# Mutating a minibinder against UPF0102 protein A3D14_02765

The target is UPF0102 protein A3D14_02765, from unclassified Candidatus Saccharibacteria.

Target sequence: MTNFAHGRHAEAVAAEYLENEGYVVLEQNYRTRWCEIDIVAEKGKRVYFTEVKYRQTGAQGGGLDYITPQKLKQMKFAADFWVQDHGWTGDYTLAAIELSGPEYTVENCIFDL

Starting binder sequence: QIDISDRLARRIIRLIEAVIEKYIRRGETVTLEDVLDEAMPRLRADDDDDDDDDDSYDRLDILAFIQENFPYIYRRFLRRAAAAQ

Computed backbone of the complex, before any changes:
Amino acid sequence: MTNFAHGRHAEAVAAEYLENEGYVVLEQNYRTRWCEIDIVAEKGKRVYFTEVKYRQTGAQGGGLDYITPQKLKQMKFAADFWVQDHGWTGDYTLAAIELSGPEYTVENCIFDL
Amino acid sequence: QIDISDRLARRIIRLIEAVIEKYIRRGETVTLEDVLDEAMPRLRADDDDDDDDDDSYDRLDILAFIQENFPYIYRRFLRRAAAAQ
Repeated sequence: MTNFAHGRHAEAVAAEYLENEGYVVLEQNYRTRWCEIDIVAEKGKRVYFTEVKYRQTGAQGGGLDYITPQKLKQMKFAADFWVQDHGWTGDYTLAAIELSGPEYTVENCIFDL
Repeated sequence: QIDISDRLARRIIRLIEAVIEKYIRRGETVTLEDVLDEAMPRLRADDDDDDDDDDSYDRLDILAFIQENFPYIYRRFLRRAAAAQ
């Protein structure tokens, strides 16, 4: 399976995981000429702009270490782009989901980046 | 946290205004994407005169600054256009 195929499947698994956890998935693969967001989900009148990361090995995730200050800037820019594009006036936050291995196991979820 | 000098901030604001004015003169609406498409190449082209500008500004800080300021500047232009009718 190619890296694109793993990435697409990981996003589908992450979206299903969010739905099972009570989120409503509003959008997947939001793209503009200047940014992209893997999953946009809502729970409790708050939107979660969610990055999905897949690791093919079963090695443990790095927790917060893989979300660098630069990555946070990218995610914030993309979130605000969506917010302006959709006229969203409610709360929002950034989130990340890490999956690994052939079973696409959810290794880490962070909902308050 | 956007880290932009006062000097660069004023350059960016004037550029946003110029792009908005260009589109309005053509009778067209302008989007944030349009402003970014026009402004980002011009910001790179405009630093040949400035010997003190050895800082590599974070590209994301510039993008975020434009994103933050564009709606307010555009709204101001729209209000002026409505008042002139």

All structures and binding outcomes here come from prediction, and none has been measured.

## Glu33 to Leu

The outcome of binder Glu33 to Leu for predicted engagement of the target is essentially no change, so the parent sequence stands. Glu33, in helix 2, pairs with target Arg33, hydrogen-bonds to its backbone and packs against target Trp34 and Phe81. Leucine keeps only the Phe81 contact, and binder Asp34 also loses its salt bridge to Arg33. These polar links appear dispensable.

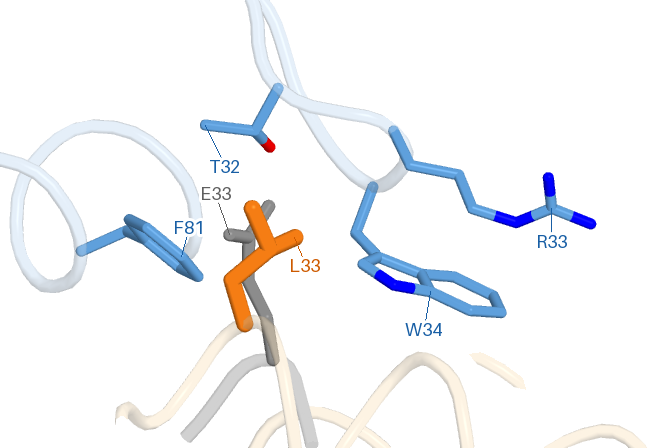
Binder Glu33 to Leu, with the old side chain in gray, the new in orange, and target Thr32, Arg33, Trp34 and Phe81 in blue. Here and below, any dashes link polar atoms that lie close in one sampled model; the discussion ignores those that don't recur across predictions.

## Leu36 to Tyr

In summary, binder Leu36 to Tyr is a predicted setback. Leucine, in helix 2, rests against target Trp34. Tyrosine also reaches target Phe77, as binder Leu60 now does, while binder Glu33 lets go of target Arg33. Losing those Glu33 links was harmless in the previous mutant, so the contacts do not readily explain the decline.

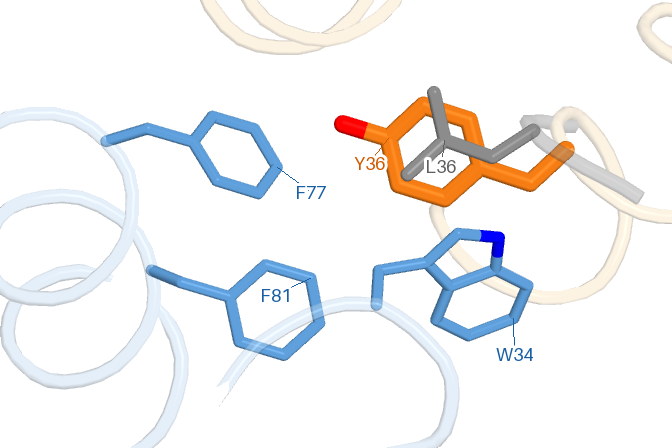
Binder Leu36 to Tyr, with target Trp34, Phe77 and Phe81.

## Asp34 to Ser

With binder Asp34 to Ser, computed binding weakens relative to the parent sequence. The helix 2 aspartate forms a salt bridge with target Arg33, whereas serine makes no lasting contact. Negative charge may help here, although the bridge also disappears in the Leu33 mutant without penalty.

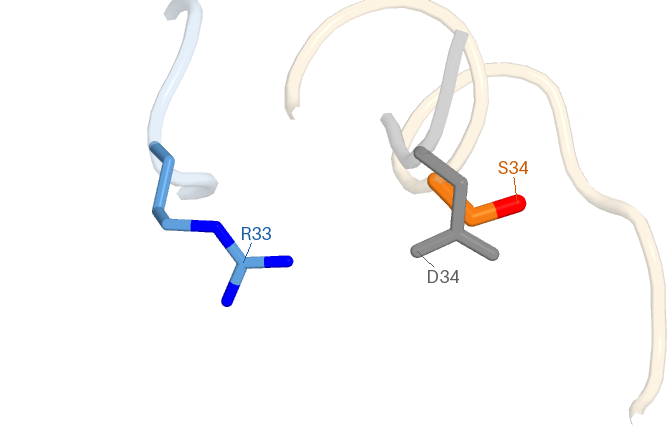
Binder Asp34 to Ser, with target Arg33.

## Leu63 to Val

The outcome of binder Leu63 to Val is a large loss in predicted engagement. Leu63, in helix 3, packs against target Trp34 and Phe77, and the mutant has no reliable docked arrangement. Valine is shorter and branches near the backbone, so it probably cannot fill the same space.

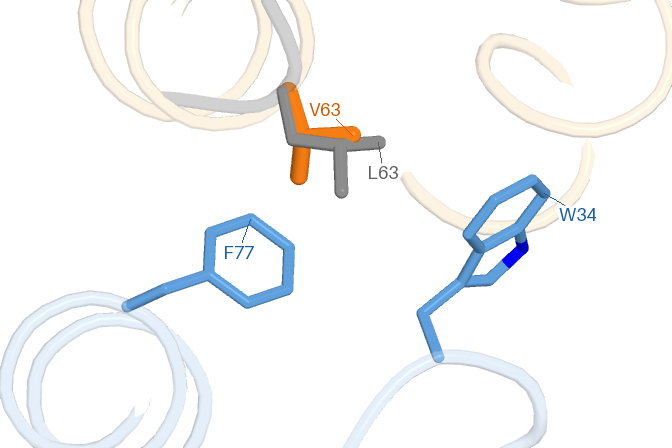
Binder Leu63 to Val, overlaid on the parent's pose, with target Trp34 and Phe77.

## Leu63 to Tyr

Binder Leu63 to Tyr amounts to a severe predicted setback. Again, packing against target Trp34 and Phe77 gives way to an uncertain placement. With both a smaller and a larger residue disfavored, the site seems to require a close match in shape.

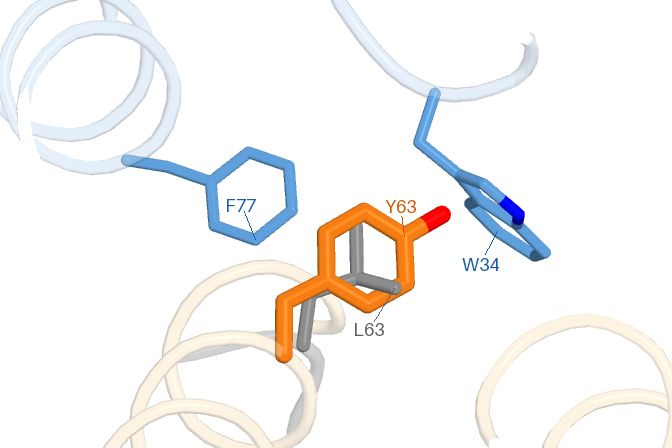
Binder Leu63 to Tyr, with target Trp34 and Phe77.

## Asp61 to Lys

Binder Asp61 to Lys lowers computed binding relative to the parent sequence. The aspartate, in helix 3, forms a salt bridge with target Lys73. The mutant cannot be placed with confidence, plausibly because reversing the charge turns attraction into repulsion.

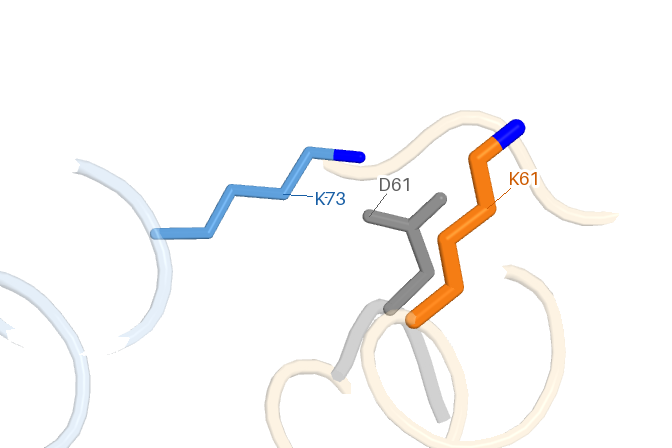
Binder Asp61 to Lys, overlaid on the parent's pose, with target Lys73.

## Asp37 to Tyr

The effect of binder Asp37 to Tyr on predicted engagement is a large loss. Asp37, in helix 2, packs and forms a salt bridge with target Arg33, and hydrogen-bonds to target Trp34. With tyrosine, no dependable pose emerges. A compact carboxylate presumably suits these neighboring hydrogen-bond donors better than a phenol ring does.

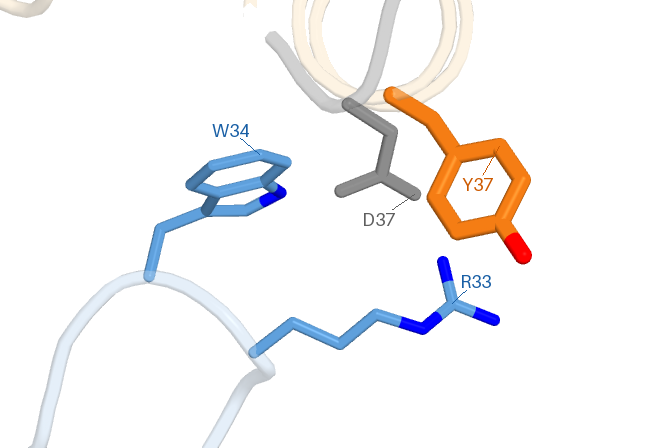
Binder Asp37 to Tyr, with target Arg33 and Trp34.

## Asp37 to Trp

Binder Asp37 to Trp comes out as a predicted setback. Tryptophan lies against target Arg33 and Trp34 but lacks the aspartate's salt bridge and hydrogen bond. Binder Glu33 also releases Arg33, while binder Leu60 gains target Phe77. Ring packing may partly replace the polar links, though the contacts do not show why tryptophan fares better than tyrosine.

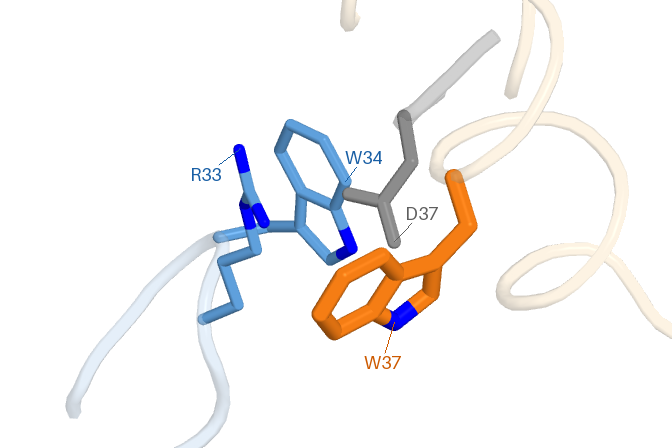
Binder Asp37 to Trp, with target Arg33 and Trp34.

## Ala64 to Met

With binder Ala64 to Met, computed binding improves, and this mutant becomes the parent sequence. Alanine, in helix 3, only grazes target Phe77, whereas methionine packs against both Phe77 and target Lys73. Binder Leu60 trades target Gln70 for Phe77, and binder Asp34 loses its bridge to target Arg33. The long, flexible, nonpolar side chain probably fills space that alanine leaves empty.

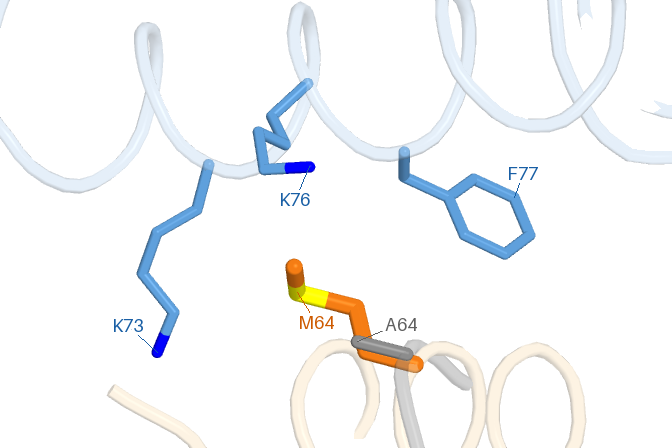
Binder Ala64 to Met, with target Lys73, Lys76 and Phe77.

## Leu36 to Asp

The outcome of binder Leu36 to Asp for predicted engagement is a heavy loss. In the current parent, leucine packs against target Trp34 and Phe81. Aspartate holds no persistent contact, and the binder docks differently. Burying a charge against these rings is probably too costly.

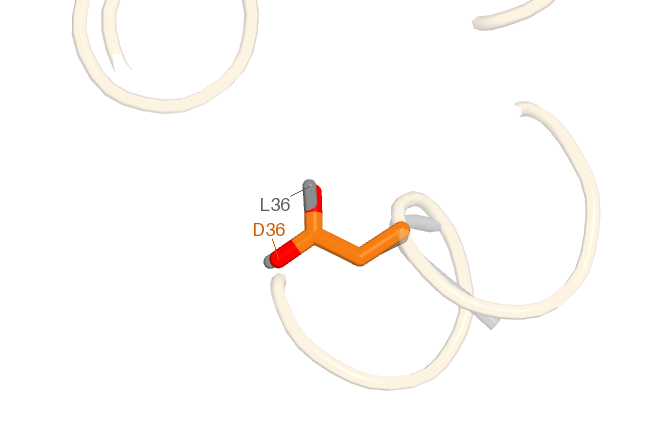
Binder Leu36 to Asp, with the parent overlaid on the mutant's pose and no target residue near enough to draw.

## Asp37 to Trp with Met64

In summary, binder Asp37 to Trp is now predicted to be neutral, and it is not kept. Packing on target Arg33 replaces the salt bridge to that residue and the hydrogen bond to target Trp34. Binder Gln67 also loses its backbone hydrogen bond to target Gln84. The same mutation was harmful earlier, so Met64 may make the interface less dependent on Asp37.

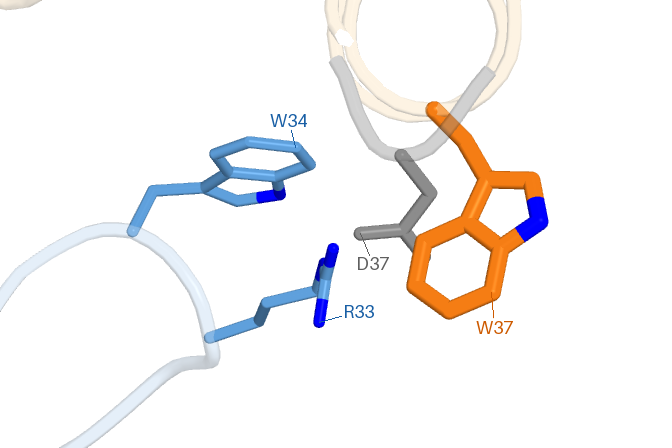
Binder Asp37 to Trp in the Met64 background, with target Arg33 and Trp34.

## Leu36 to Tyr with Met64

Binder Leu36 to Tyr now leaves computed binding about level with the parent sequence, which is retained. Tyrosine adds target Phe77 to leucine's partners, Trp34 and Phe81. However, the hydrogen bonds from binder Asp37 to target Trp34 and from the binder Gln67 backbone to target Gln84 disappear. Gains and losses may cancel.

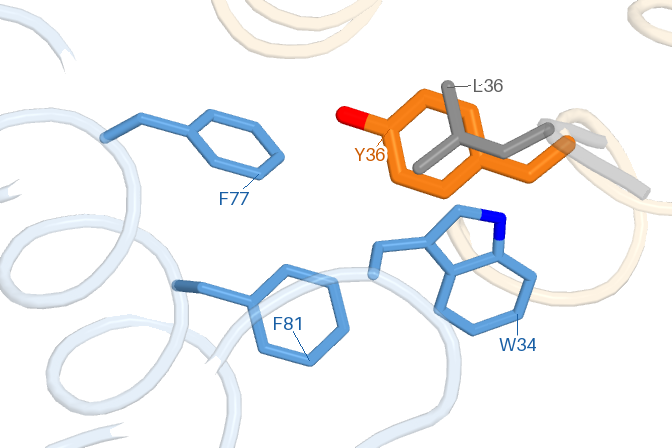
Binder Leu36 to Tyr in the Met64 background, with target Trp34, Phe77 and Phe81.

## Glu33 to Gln

The outcome of binder Glu33 to Gln for predicted engagement is an improvement, and Gln33 joins Met64 in the parent sequence. Glutamate bonds to the side chain and backbone of target Arg33 and packs on target Phe81. Glutamine merely brushes these residues and target Thr32 and Trp34, so the contacts do not explain the gain. Removing charge is unlikely to be the whole answer, since leucine gave no benefit in the earlier background.

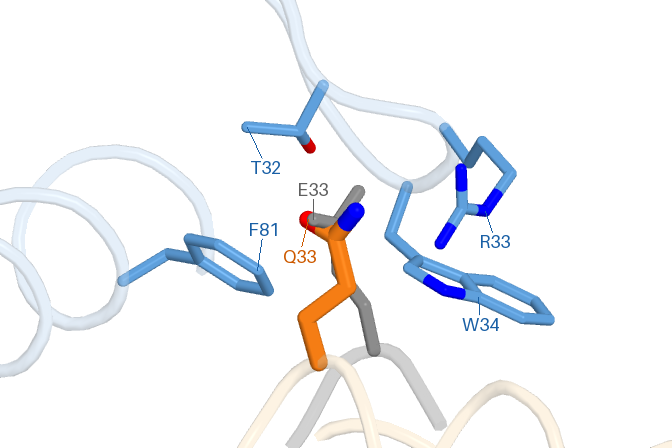
Binder Glu33 to Gln, with target Thr32, Arg33, Trp34 and Phe81.

## Leu32 to Phe

Binder Leu32 to Phe amounts to a predicted setback. Leucine, in helix 2, packs against target Phe81, and phenylalanine extends to target Phe77 and Gln84 as well. Binder Gln67 meanwhile loses its packing on target Asp80 and its backbone hydrogen bond to Gln84, suggesting that the ring crowds its neighbor on helix 3.

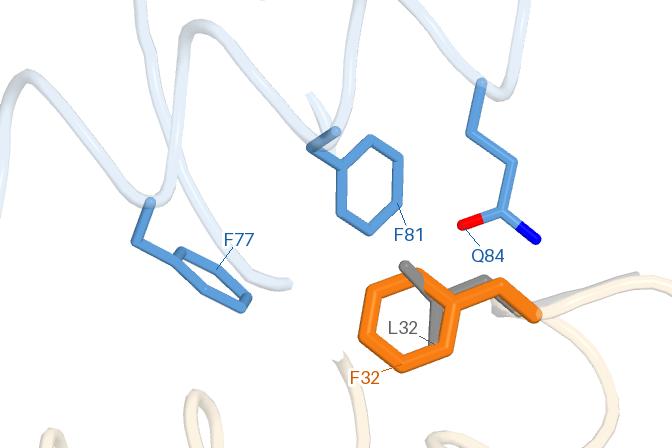
Binder Leu32 to Phe, with target Phe77, Phe81 and Gln84.

## Leu36 to Phe

With binder Leu36 to Phe, computed binding falls below that of the parent sequence. The ring keeps target Trp34 and Phe81 and adds Phe77, but binder Leu32 comes off Phe81 and binder Gln67 loses its backbone bond to target Gln84. As with tyrosine, the extra bulk seems to win contact at the expense of other binder residues.

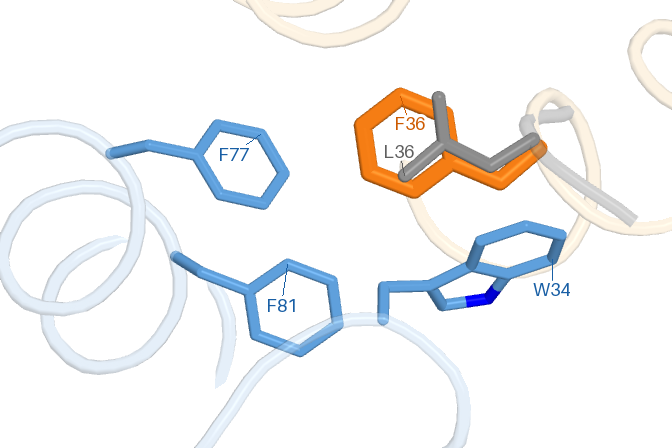
Binder Leu36 to Phe, with target Trp34, Phe77 and Phe81.

## Leu36 to Gln

The effect of binder Leu36 to Gln on predicted engagement is a large loss. Leucine's packing on target Trp34 and Phe81 gives way to a complex with no trustworthy pose. Glutamine is uncharged, so taken with the aspartate mutant, this suggests that the site needs a largely nonpolar side chain.

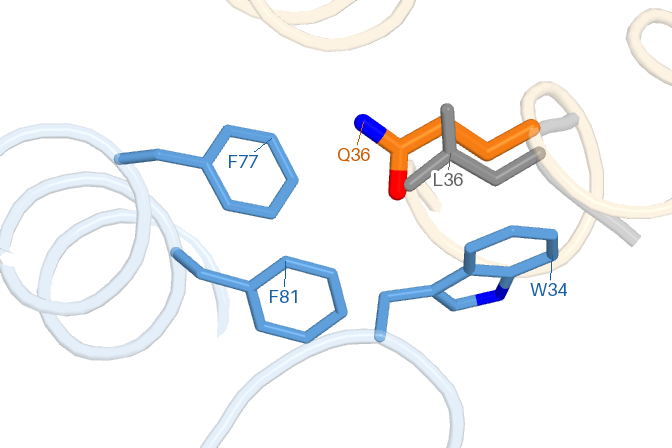
Binder Leu36 to Gln, overlaid on the parent's pose, with target Trp34, Phe77 and Phe81.

## Gln1 to Lys

In summary, binder Gln1 to Lys is a neutral change in predicted binding and is not carried forward. Either residue, in the N-terminal loop, makes only glancing contact with target Lys73. The position is probably too peripheral for its charge to matter.

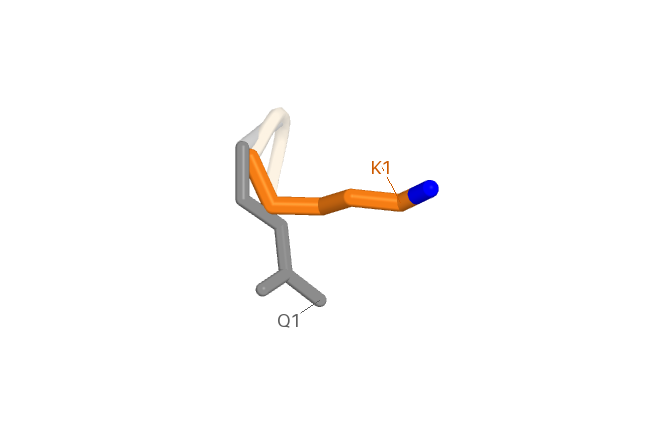
Binder Gln1 to Lys, with no target residue near enough to draw.

## Leu63 to Glu

Binder Leu63 to Glu sharply weakens computed binding relative to the parent sequence. Glutamate still lies against target Trp34 and Phe77, and binder Gln33 even gains a hydrogen bond to the target Arg33 backbone. The likely cost is stripping water from a carboxylate among aromatic rings. This position appears to need leucine's nonpolar character as well as its shape.

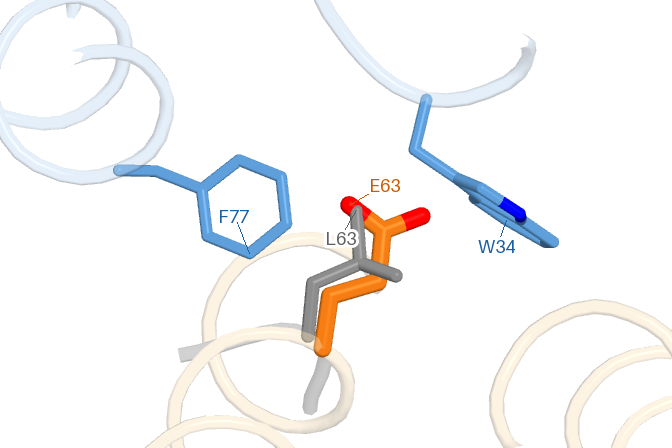
Binder Leu63 to Glu, with target Trp34 and Phe77.

## Gln67 to Val

The outcome of binder Gln67 to Val for predicted engagement is an improvement, and the mutation is kept. Valine, in helix 3, gives up glutamine's hydrogen bond to the target Phe77 backbone but preserves the packing on target Phe77 and Asp80 and the backbone bond to target Gln84.

Nearby, binder Leu36 gains Phe77 and binder Pro71 settles against Gln84. A compact nonpolar residue may let this end seat more closely. That apparently outweighs binder Glu68 approaching the like-charged Asp80, binder Asp58 losing its hydrogen bond to target Gln70, and binder Leu60 leaving Phe77.

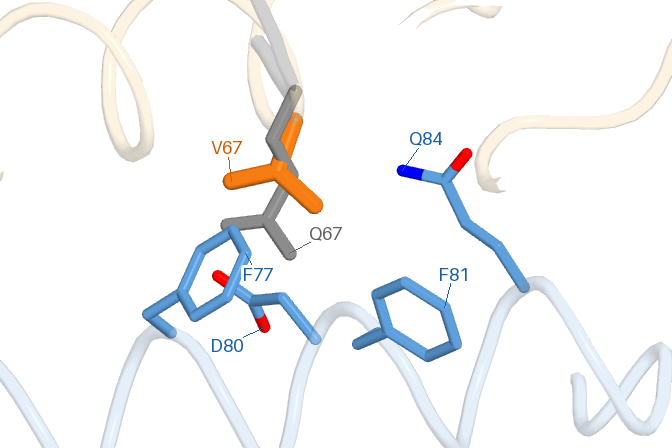
Binder Gln67 to Val, with target Phe77, Asp80, Phe81 and Gln84.

## The resulting design

The best design combines Ala64 to Met, Glu33 to Gln and Gln67 to Val. It is predicted to bind far better than the starting sequence, with a confidently modelled interface.

Final binder sequence: QIDISDRLARRIIRLIEAVIEKYIRRGETVTLQDVLDEAMPRLRADDDDDDDDDDSYDRLDILMFIVENFPYIYRRFLRRAAAAQ

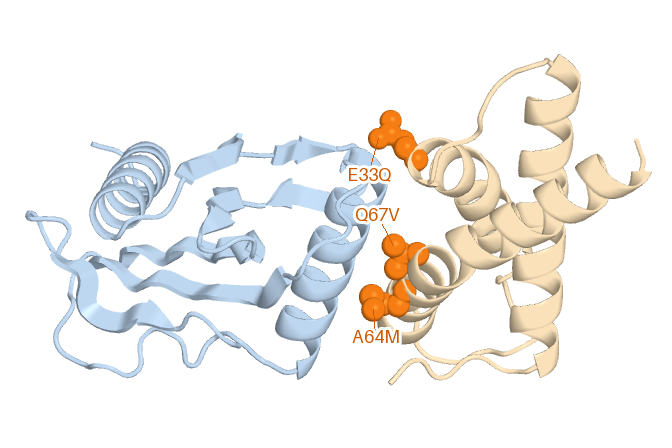
The final complex, with the target in pale blue, the binder in pale orange and the mutated side chains as orange spheres.

## What this target wants from a binder

The predictions favor nonpolar side chains fitted closely to target Trp34, Phe77 and Phe81. Binder Leu36 and Leu63 are central, flanked by Leu32 and Met40. Binder position 64 benefits from methionine's reach, which extends to target Lys76 and Phe77 in the final model, and position 67 from compact valine.

Around this core, the models favor binder Asp61 opposite target Lys73, and Asp37 beside target Arg33 and Trp34, although tryptophan is tolerated at 37 once Met64 is present. They prefer aspartate to serine at binder position 34, and glutamine to glutamate at 33.

They disfavor strongly polar or charged residues at binder positions 36 and 63, valine or tyrosine at 63, and positive charge at 61. Aromatic rings at 32, 36 and 37 never improve predicted binding, even when they touch more of the target.